Researcher: The target is an OsmC family peroxiredoxin from Cryosericum: MDIELEFERVDEVLGVARSRGVELIFDTGHGIDKQGLWPMEVLVASLGGCLNLDLGAVMGLSGYPVEKLTMTLRGHRDDNIPCIDTASYHVDIWSAHLSQQAAEELLSYALGRSTIYNTLAKAVKLDITITAHTS

The starting design is a 71-residue minibinder: HLSESERIRQMFRTLDLFFEAVVRSGEPPMRTIEALRAFAERFVRRAGVPPFDDAQIESLFVLYRHTMLGQ

Backbone model:
Amino acid sequence: MDIELEFERVDEVLGVARSRGVELIFDTGHGIDKQGLWPMEVLVASLGGCLNLDLGAVMGLSGYPVEKLTMTLRGHRDDNIPCIDTASYHVDIWSAHLSQQAAEELLSYALGRSTIYNTLAKAVKLDITITAHTS
Amino acid sequence: HLSESERIRQMFRTLDLFFEAVVRSGEPPMRTIEALRAFAERFVRRAGVPPFDDAQIESLFVLYRHTMLGQ
Repeated sequence: MDIELEFERVDEVLGVARSRGVELIFDTGHGIDKQGLWPMEVLVASLGGCLNLDLGAVMGLSGYPVEKLTMTLRGHRDDNIPCIDTASYHVDIWSAHLSQQAAEELLSYALGRSTIYNTLAKAVKLDITITAHTS
Repeated sequence: HLSESERIRQMFRTLDLFFEAVVRSGEPPMRTIEALRAFAERFVRRAGVPPFDDAQIESLFVLYRHTMLGQ
């Protein structure tokens, strides 16, 4: 399966990726007028989007409706080399009757099916954890 | 009866078999939930596993679209 996007430079700080009439804005600005994320933020956030969909689906298949899901995401850029060397994700999940052990098993399976996880793991040290909350 | 962990792992094995069957089928991408449901019904009969209920079919379609179609 292939994906295809178009990209347009708008100016020295703004660029836009487009797919099927939907836009993602890249903005390197620092002001209150920011219209998009930094490129590094988009890269880190992409796995968050993948986890939301994959974990949510695996939970539903296993009988755990997702009542709420939030994440804290962090990326670390090396001070000297222009790369992200580590990224961490902590998932907070609310679902009735979900034990911590089950949440960890569901997360592990979802990561195995994650295209973004398996891609980033080749180059970035990923630390992904989950906490199950009773509803 | 199965423990929570055993039930979850049984579902993981079923999902692995399901996606293996999708790949081996060579059929065109399933773009509707109805197409997925029809395939899943054939799959569960052939594999001898419990059928998916309606809520599970919804979740399975999300997982299929995301992992197989990049959606």

Where do they meet?

Modeller: On a mostly helical surface. Binder helix 1 runs along target Tyr64, Glu105, Leu106, Tyr109 and Arg113, while helix 3 covers the target stretch from Cys50 to Leu61. Every structure and outcome here is computed rather than measured.

Researcher: Does p.Ser59Asp/p.Arg65Lys/p.Met68Gln make this a better or a worse binder?

Modeller: A better one, as predicted, so it becomes the template, the design that further mutations build on. Asp59 lies against target Ala57, Gly60 and Leu61, as serine did. Position 65 still has no lasting contact, and 68 grazes target Arg113 instead of Met1. These contacts don't explain the gain.

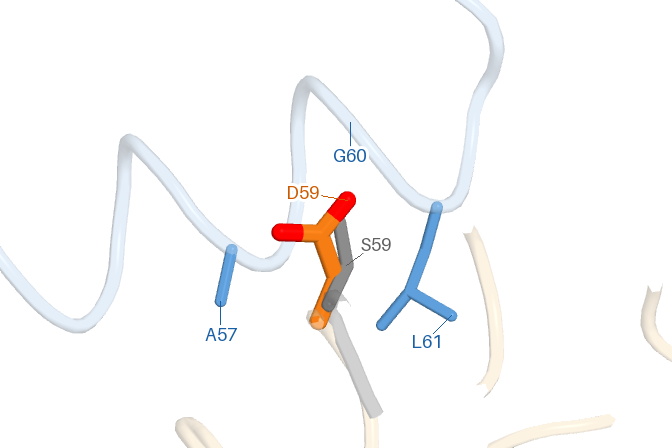
Binder p.Ser59Asp, with the old side chain gray, the new one orange, and target Ala57, Gly60 and Leu61 blue. The close-ups each come from a single predicted structure, whose polar contacts are dashed; the text counts only contacts that most of the models share.

Researcher: Tighter or looser binding after p.Glu4Lys/p.Arg7Lys/p.Phe52Tyr?

Modeller: Much looser, in the prediction. Glu4 hydrogen-bonds to target Tyr64 and Ser99, and Arg7 to target Tyr64 and the Ser62 backbone; the lysines keep none of this. Tyr52 only brushes target Leu61, and binder Gln56 loses its bond there. The lost hydrogen bonds probably contribute.

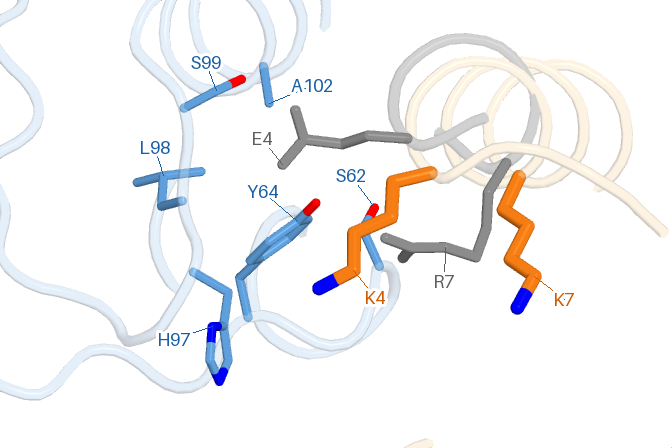
Binder p.Glu4Lys/p.Arg7Lys with target Ser62, Tyr64 and Ser99.

Researcher: Is p.Ser5Arg/p.Met11Leu favourable or unfavourable for binding?

Modeller: Predicted unfavourable. Arg5 trades serine's hydrogen bond to target Glu105 for contact with target Gln101. Leu11 keeps target Leu61 and adds Ser62, but binder Ile8 and Phe52 lose target Tyr64 and Leu61 respectively, suggesting a disturbed fit.

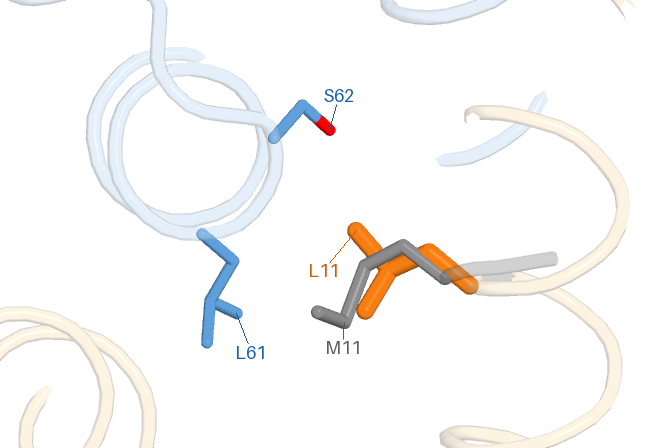
Binder p.Met11Leu with target Leu61 and Ser62.

Researcher: Would p.Gln10Arg/p.His66Asp make binding worse or better?

Modeller: Better, as modelled, and this becomes the template. His66 touches target Cys50 and Leu53 and hydrogen-bonds to Asp54. Asp66 instead bonds to the side chain and backbone of target Thr115, which may outweigh having a like charge near target Asp54. Position 10 stays off the interface, though neither mutation is tested alone.

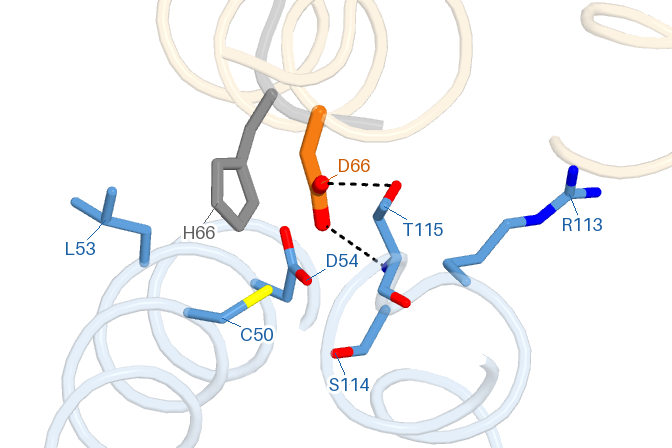
Binder p.His66Asp with target Cys50, Leu53, Asp54 and Thr115.

Researcher: Verdict on p.Ala35Glu/p.Asp53Ser/p.Gln68Met?

Modeller: Predicted beneficial, so the template takes all three, restoring Met68. None of the new residues steadily touches the target. Binder Thr67 regains packing against target Arg113, while binder Arg7 loses its bond to target Ser62. The cause of the gain is unclear.

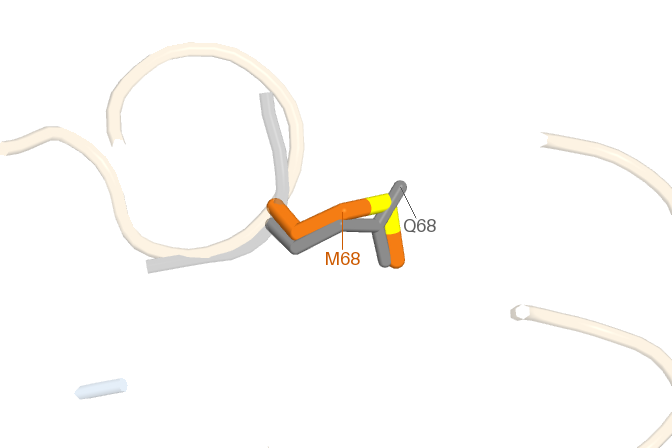
Binder p.Gln68Met, with no target residue near enough to draw.

Researcher: Is the p.Ser5Ala/p.Ile8Val/p.Phe12Tyr variant an upgrade or a downgrade?

Modeller: A large predicted downgrade. Ala5 lacks the hydroxyl that bonds to target Glu105, and the smaller Val8 loses isoleucine's packing against target Tyr64, Ala102 and Leu106. Tyr12 keeps the ring's contacts and adds bonds to the backbone of target Glu105 and Leu106, apparently without compensating.

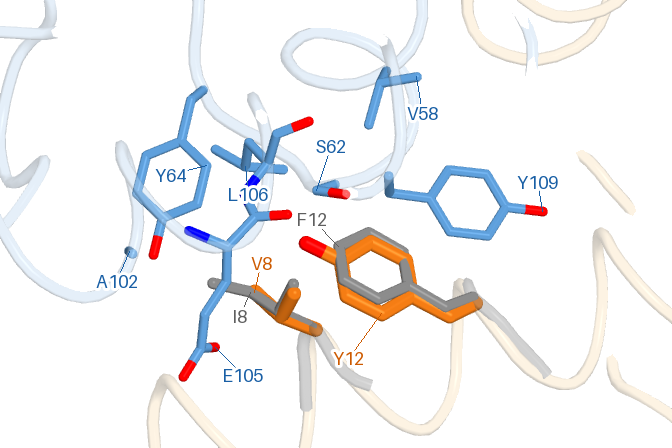
Binder p.Ile8Val/p.Phe12Tyr with target Tyr64, Glu105, Leu106 and Tyr109.

Researcher: A better or a worse binder with p.Asp16Gln/p.Gln56Asn/p.Asp59Phe?

Modeller: Far worse, by prediction. Neutral Gln16 gives up aspartate's salt bridge to target Arg113 and hydrogen bond to Tyr109. Asn56 loses the bond to the target Leu61 backbone, plausibly through shorter reach. Phe59 finds no new partners despite its bulk.

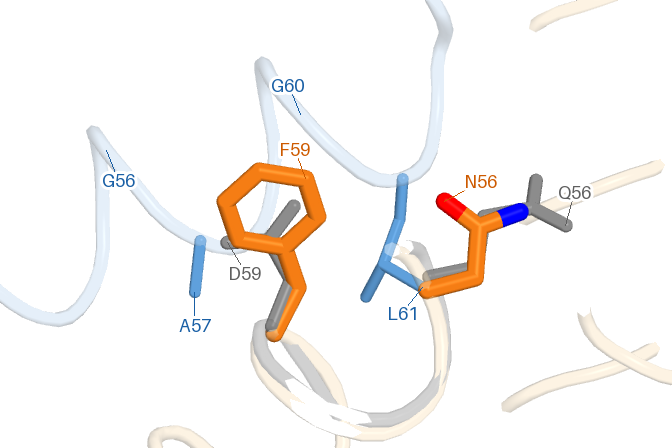
Binder p.Gln56Asn/p.Asp59Phe with target Ala57, Gly60 and Leu61.

Researcher: Tighter or looser after p.Phe19Val/p.Asp59Glu/p.Gln71Ser?

Modeller: Expected to be much looser. The Phe19 ring rests on target Arg113, which valine hardly reaches, and binder Thr67 loses its hold on that arginine too. Glu59 keeps the same partners and position 71 has none, so weaker contact around the arginine is a likely cause.

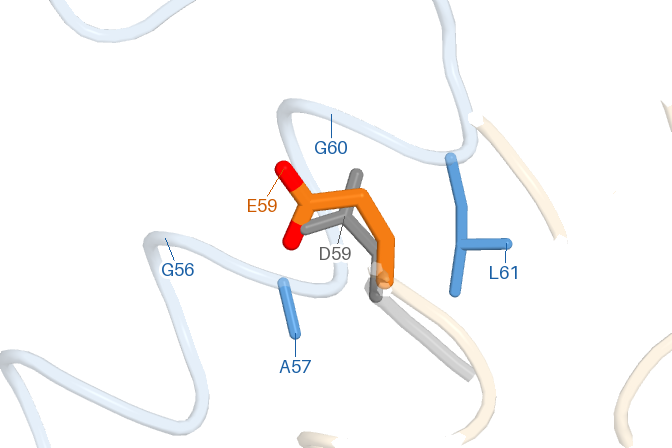
Binder p.Asp59Glu with target Ala57, Gly60 and Leu61.

Researcher: State whether p.Glu4Phe/p.Ile8Val/p.Leu60Phe is favourable or unfavourable.

Modeller: Strongly unfavourable, as computed. Phe4 touches target Tyr64 but cannot make glutamate's hydrogen bonds, and Val8 again falls short of isoleucine's packing. Phe60 meets target Leu61 more fully than leucine does, but binder Phe52 loses its packing there and Gln56 its bond, perhaps through crowding.

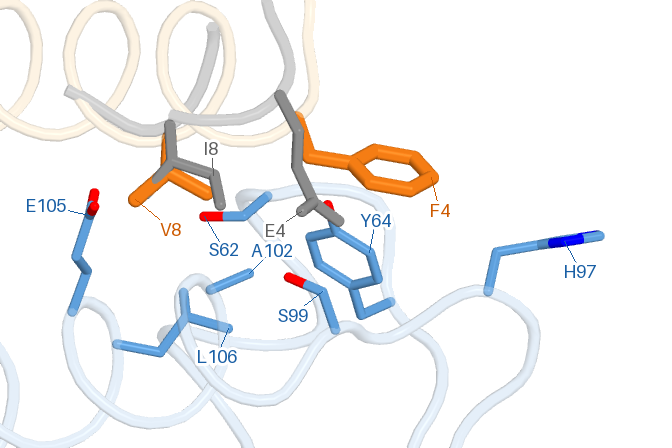
Binder p.Glu4Phe/p.Ile8Val with target Tyr64, Ser99, Ala102 and Leu106.

Researcher: Hypothetically, would p.Glu4Pro/p.Phe12Lys/p.Asp16Gly make binding worse or better?

Modeller: Far worse, in the model. Pro4 loses the bonds to target Tyr64 and Ser99, and Gly16 those to target Tyr109 and Arg113. Lys12 retains target Tyr109 but not Glu105 or Leu106. Proline and glycine may also unsettle the helix.

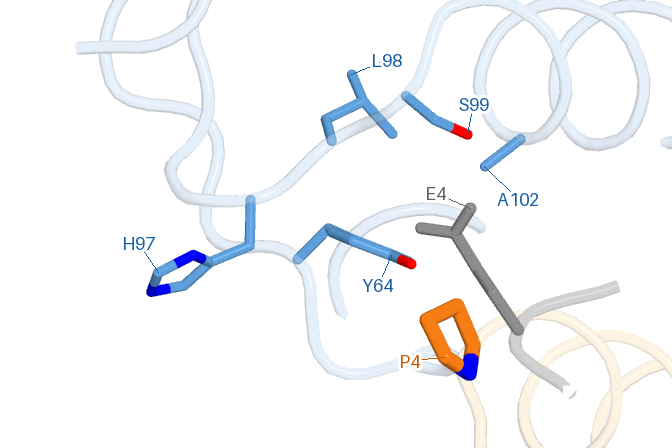
Binder p.Glu4Pro with target Tyr64, Ser99 and Ala102.

Researcher: Verdict on p.Phe12Met/p.Asp16Asn/p.Leu60Ile?

Modeller: Predicted highly detrimental. Met12 keeps phenylalanine's partners, and Asn16 hydrogen-bonds to target Tyr109 and Arg113 but lacks the charge for a salt bridge. Ile60 gains contact with target Leu61 as binder Phe52 and Gln56 lose interactions there. Charge and shape may both matter.

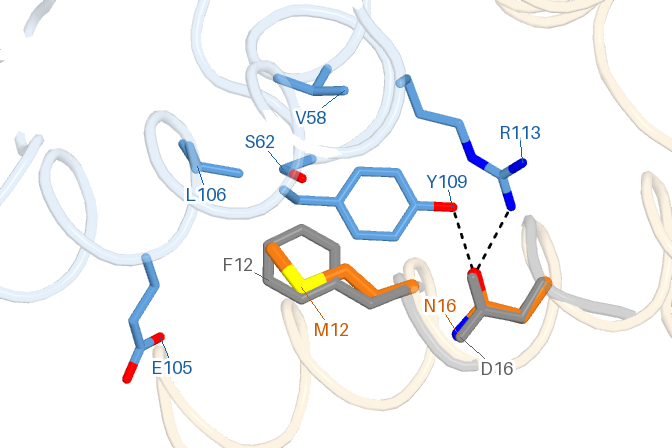
Binder p.Phe12Met/p.Asp16Asn with target Leu106, Tyr109 and Arg113.

Researcher: Is p.Ser5Glu/p.Phe19Met/p.Asp66Glu an upgrade or a downgrade?

Modeller: A predicted downgrade. Position 5 switches its hydrogen bond from target Glu105 to Gln101. Met19 still meets target Arg113, although binder Leu63 no longer does. Glu66 keeps the bonds to target Thr115 and adds contact with Cys50. No single cause stands out.

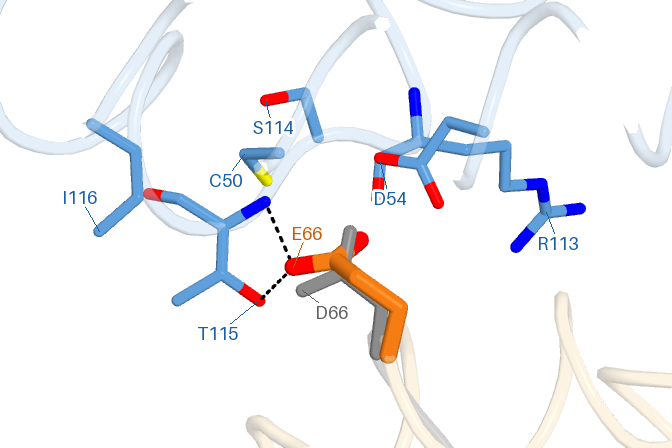
Binder p.Asp66Glu with target Cys50, Asp54 and Thr115.

Researcher: Does p.Phe12Tyr/p.Phe52Pro/p.Gly70Asn give a better or a worse binder?

Modeller: A far worse one is predicted, with a placement too uncertain to read new contacts. In the template, Phe12 lies against target Glu105, Leu106 and Tyr109, Phe52 meets target Leu61, and Gly70 skims target Thr115. Altering both aromatic contacts may be costly.

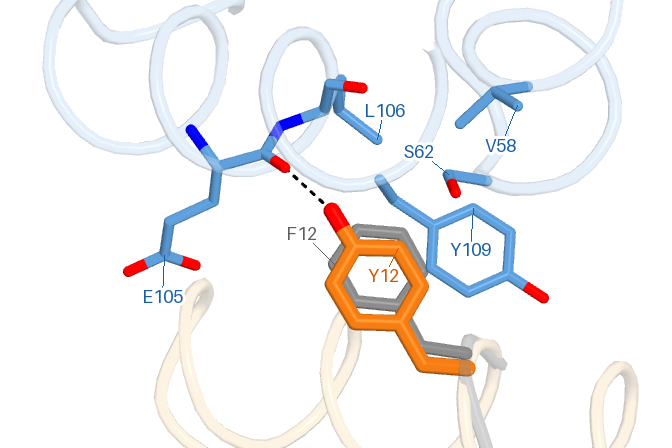
Binder p.Phe12Tyr with target Glu105, Leu106 and Tyr109.

Researcher: Tighter or looser with p.Asp16Val/p.Leu63Tyr?

Modeller: Much looser by prediction, and no reliable arrangement emerges. Val16 cannot form the salt bridge to target Arg113. Leu63 fits among target Asp54, Val58 and Arg113, where tyrosine might be too bulky.

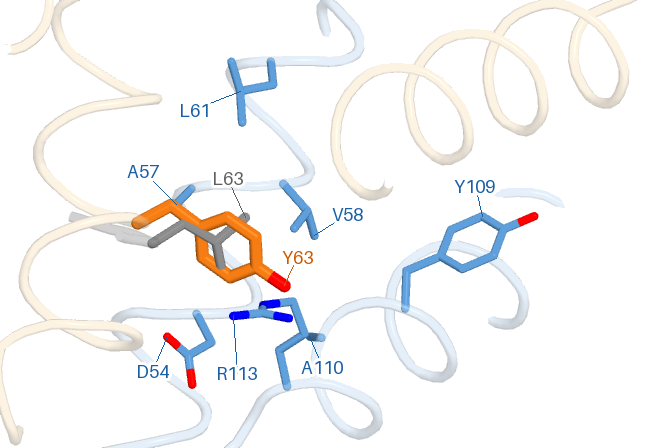
Binder p.Leu63Tyr with target Asp54, Val58 and Arg113.

Researcher: Is p.Ile8Phe/p.Asp59Thr/p.Asp66Leu favourable or unfavourable?

Modeller: Very unfavourable, as modelled. Phe8 adds target Ser62 and Glu105 to isoleucine's contacts, but binder Glu4 loses target Ser99 and binder Arg9 its salt bridge to target Glu105. Thr59 loses target Gly60, and Leu66 forfeits the bonds to target Thr115. Extra packing seems a poor substitute for those polar links.

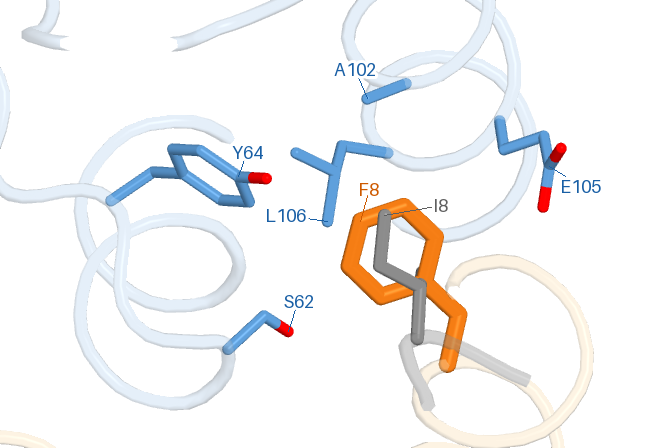
Binder p.Ile8Phe with target Ser62, Tyr64, Glu105 and Leu106.

Researcher: Would binding be worse or better with p.Phe12Trp/p.Leu63Glu/p.Leu69Asp?

Modeller: Predicted far worse, with no trustworthy binding geometry. Trp12 enlarges a ring already in contact, while charges replace Leu63, beside target Val58 and the acidic Asp54, and Leu69, against target Met1. Crowding, repulsion and lost hydrophobic contact are all possible.

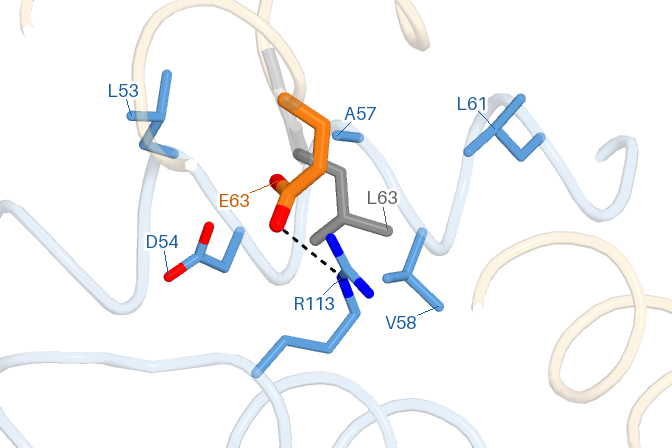
Binder p.Leu63Glu with target Asp54, Val58 and Arg113.

Researcher: Verdict on p.Arg9Lys/p.Thr67Ala/p.Gly70Ile?

Modeller: Detrimental, as computed. Lys9 keeps the charge yet loses the salt bridge to target Glu105, perhaps for lack of reach. Ala67 gives up threonine's packing and hydrogen bond at target Arg113. Position 70 merely grazes target Met1 instead of Thr115.

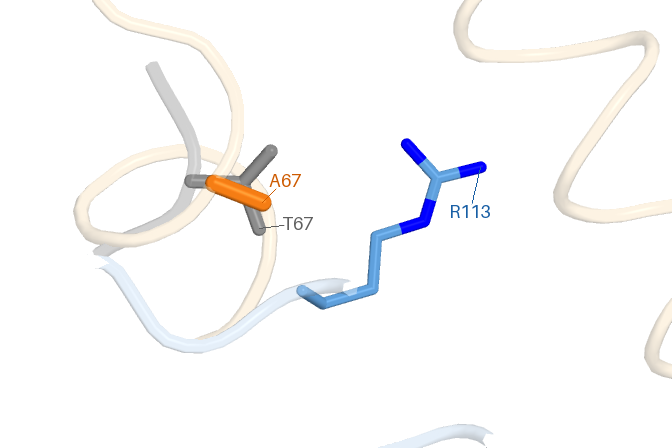
Binder p.Thr67Ala with target Arg113.

Researcher: Which design is best overall?

Modeller: The template from the fifth variant, predicted to be far better than the start, with a confidently modelled interface. It carries p.Gln10Arg/p.Ala35Glu/p.Asp53Ser/p.Ser59Asp/p.Arg65Lys/p.His66Asp and reads: HLSESERIRRMFRTLDLFFEAVVRSGEPPMRTIEELRAFAERFVRRAGVPPFSDAQIEDLFVLYKDTMLGQ

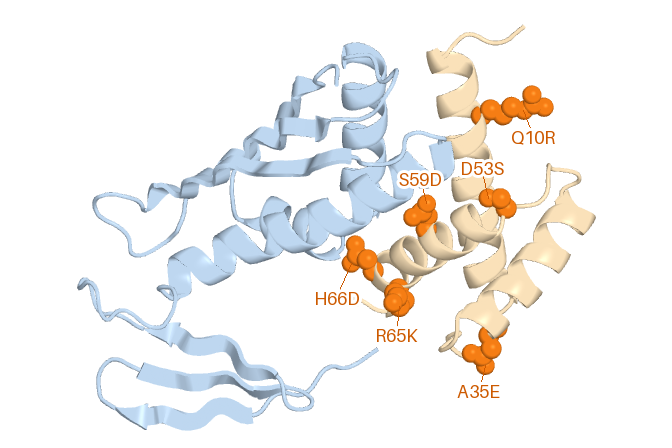
The final complex, with the target pale blue, the binder pale orange and side chains that differ from the start as orange spheres.

Researcher: What does this target want from a binder?

Modeller: The mutations come in groups, so individual preferences are inferred. The predictions favour a closely fitted hydrophobic centre: binder Ile8 and Phe12 against target Leu106, binder Met11, Leu15 and Phe52 around target Leu61, and binder Phe19 and Leu63 against target Arg113.

Around it they favour polar side chains of suitable charge and reach: Glu4 for target Tyr64 and Ser99, Ser5 and Arg9 for target Glu105, Asp16 for target Tyr109 and Arg113, and Asp66 for target Thr115. Binder Gln56 and Thr67 supply hydrogen bonds to the target backbone.

They argue against removing the binder's acids at 4, 16 or 66, resizing 8, 12 or 19, replacing Leu60 with phenylalanine or isoleucine, and adding bulk or charge at 63.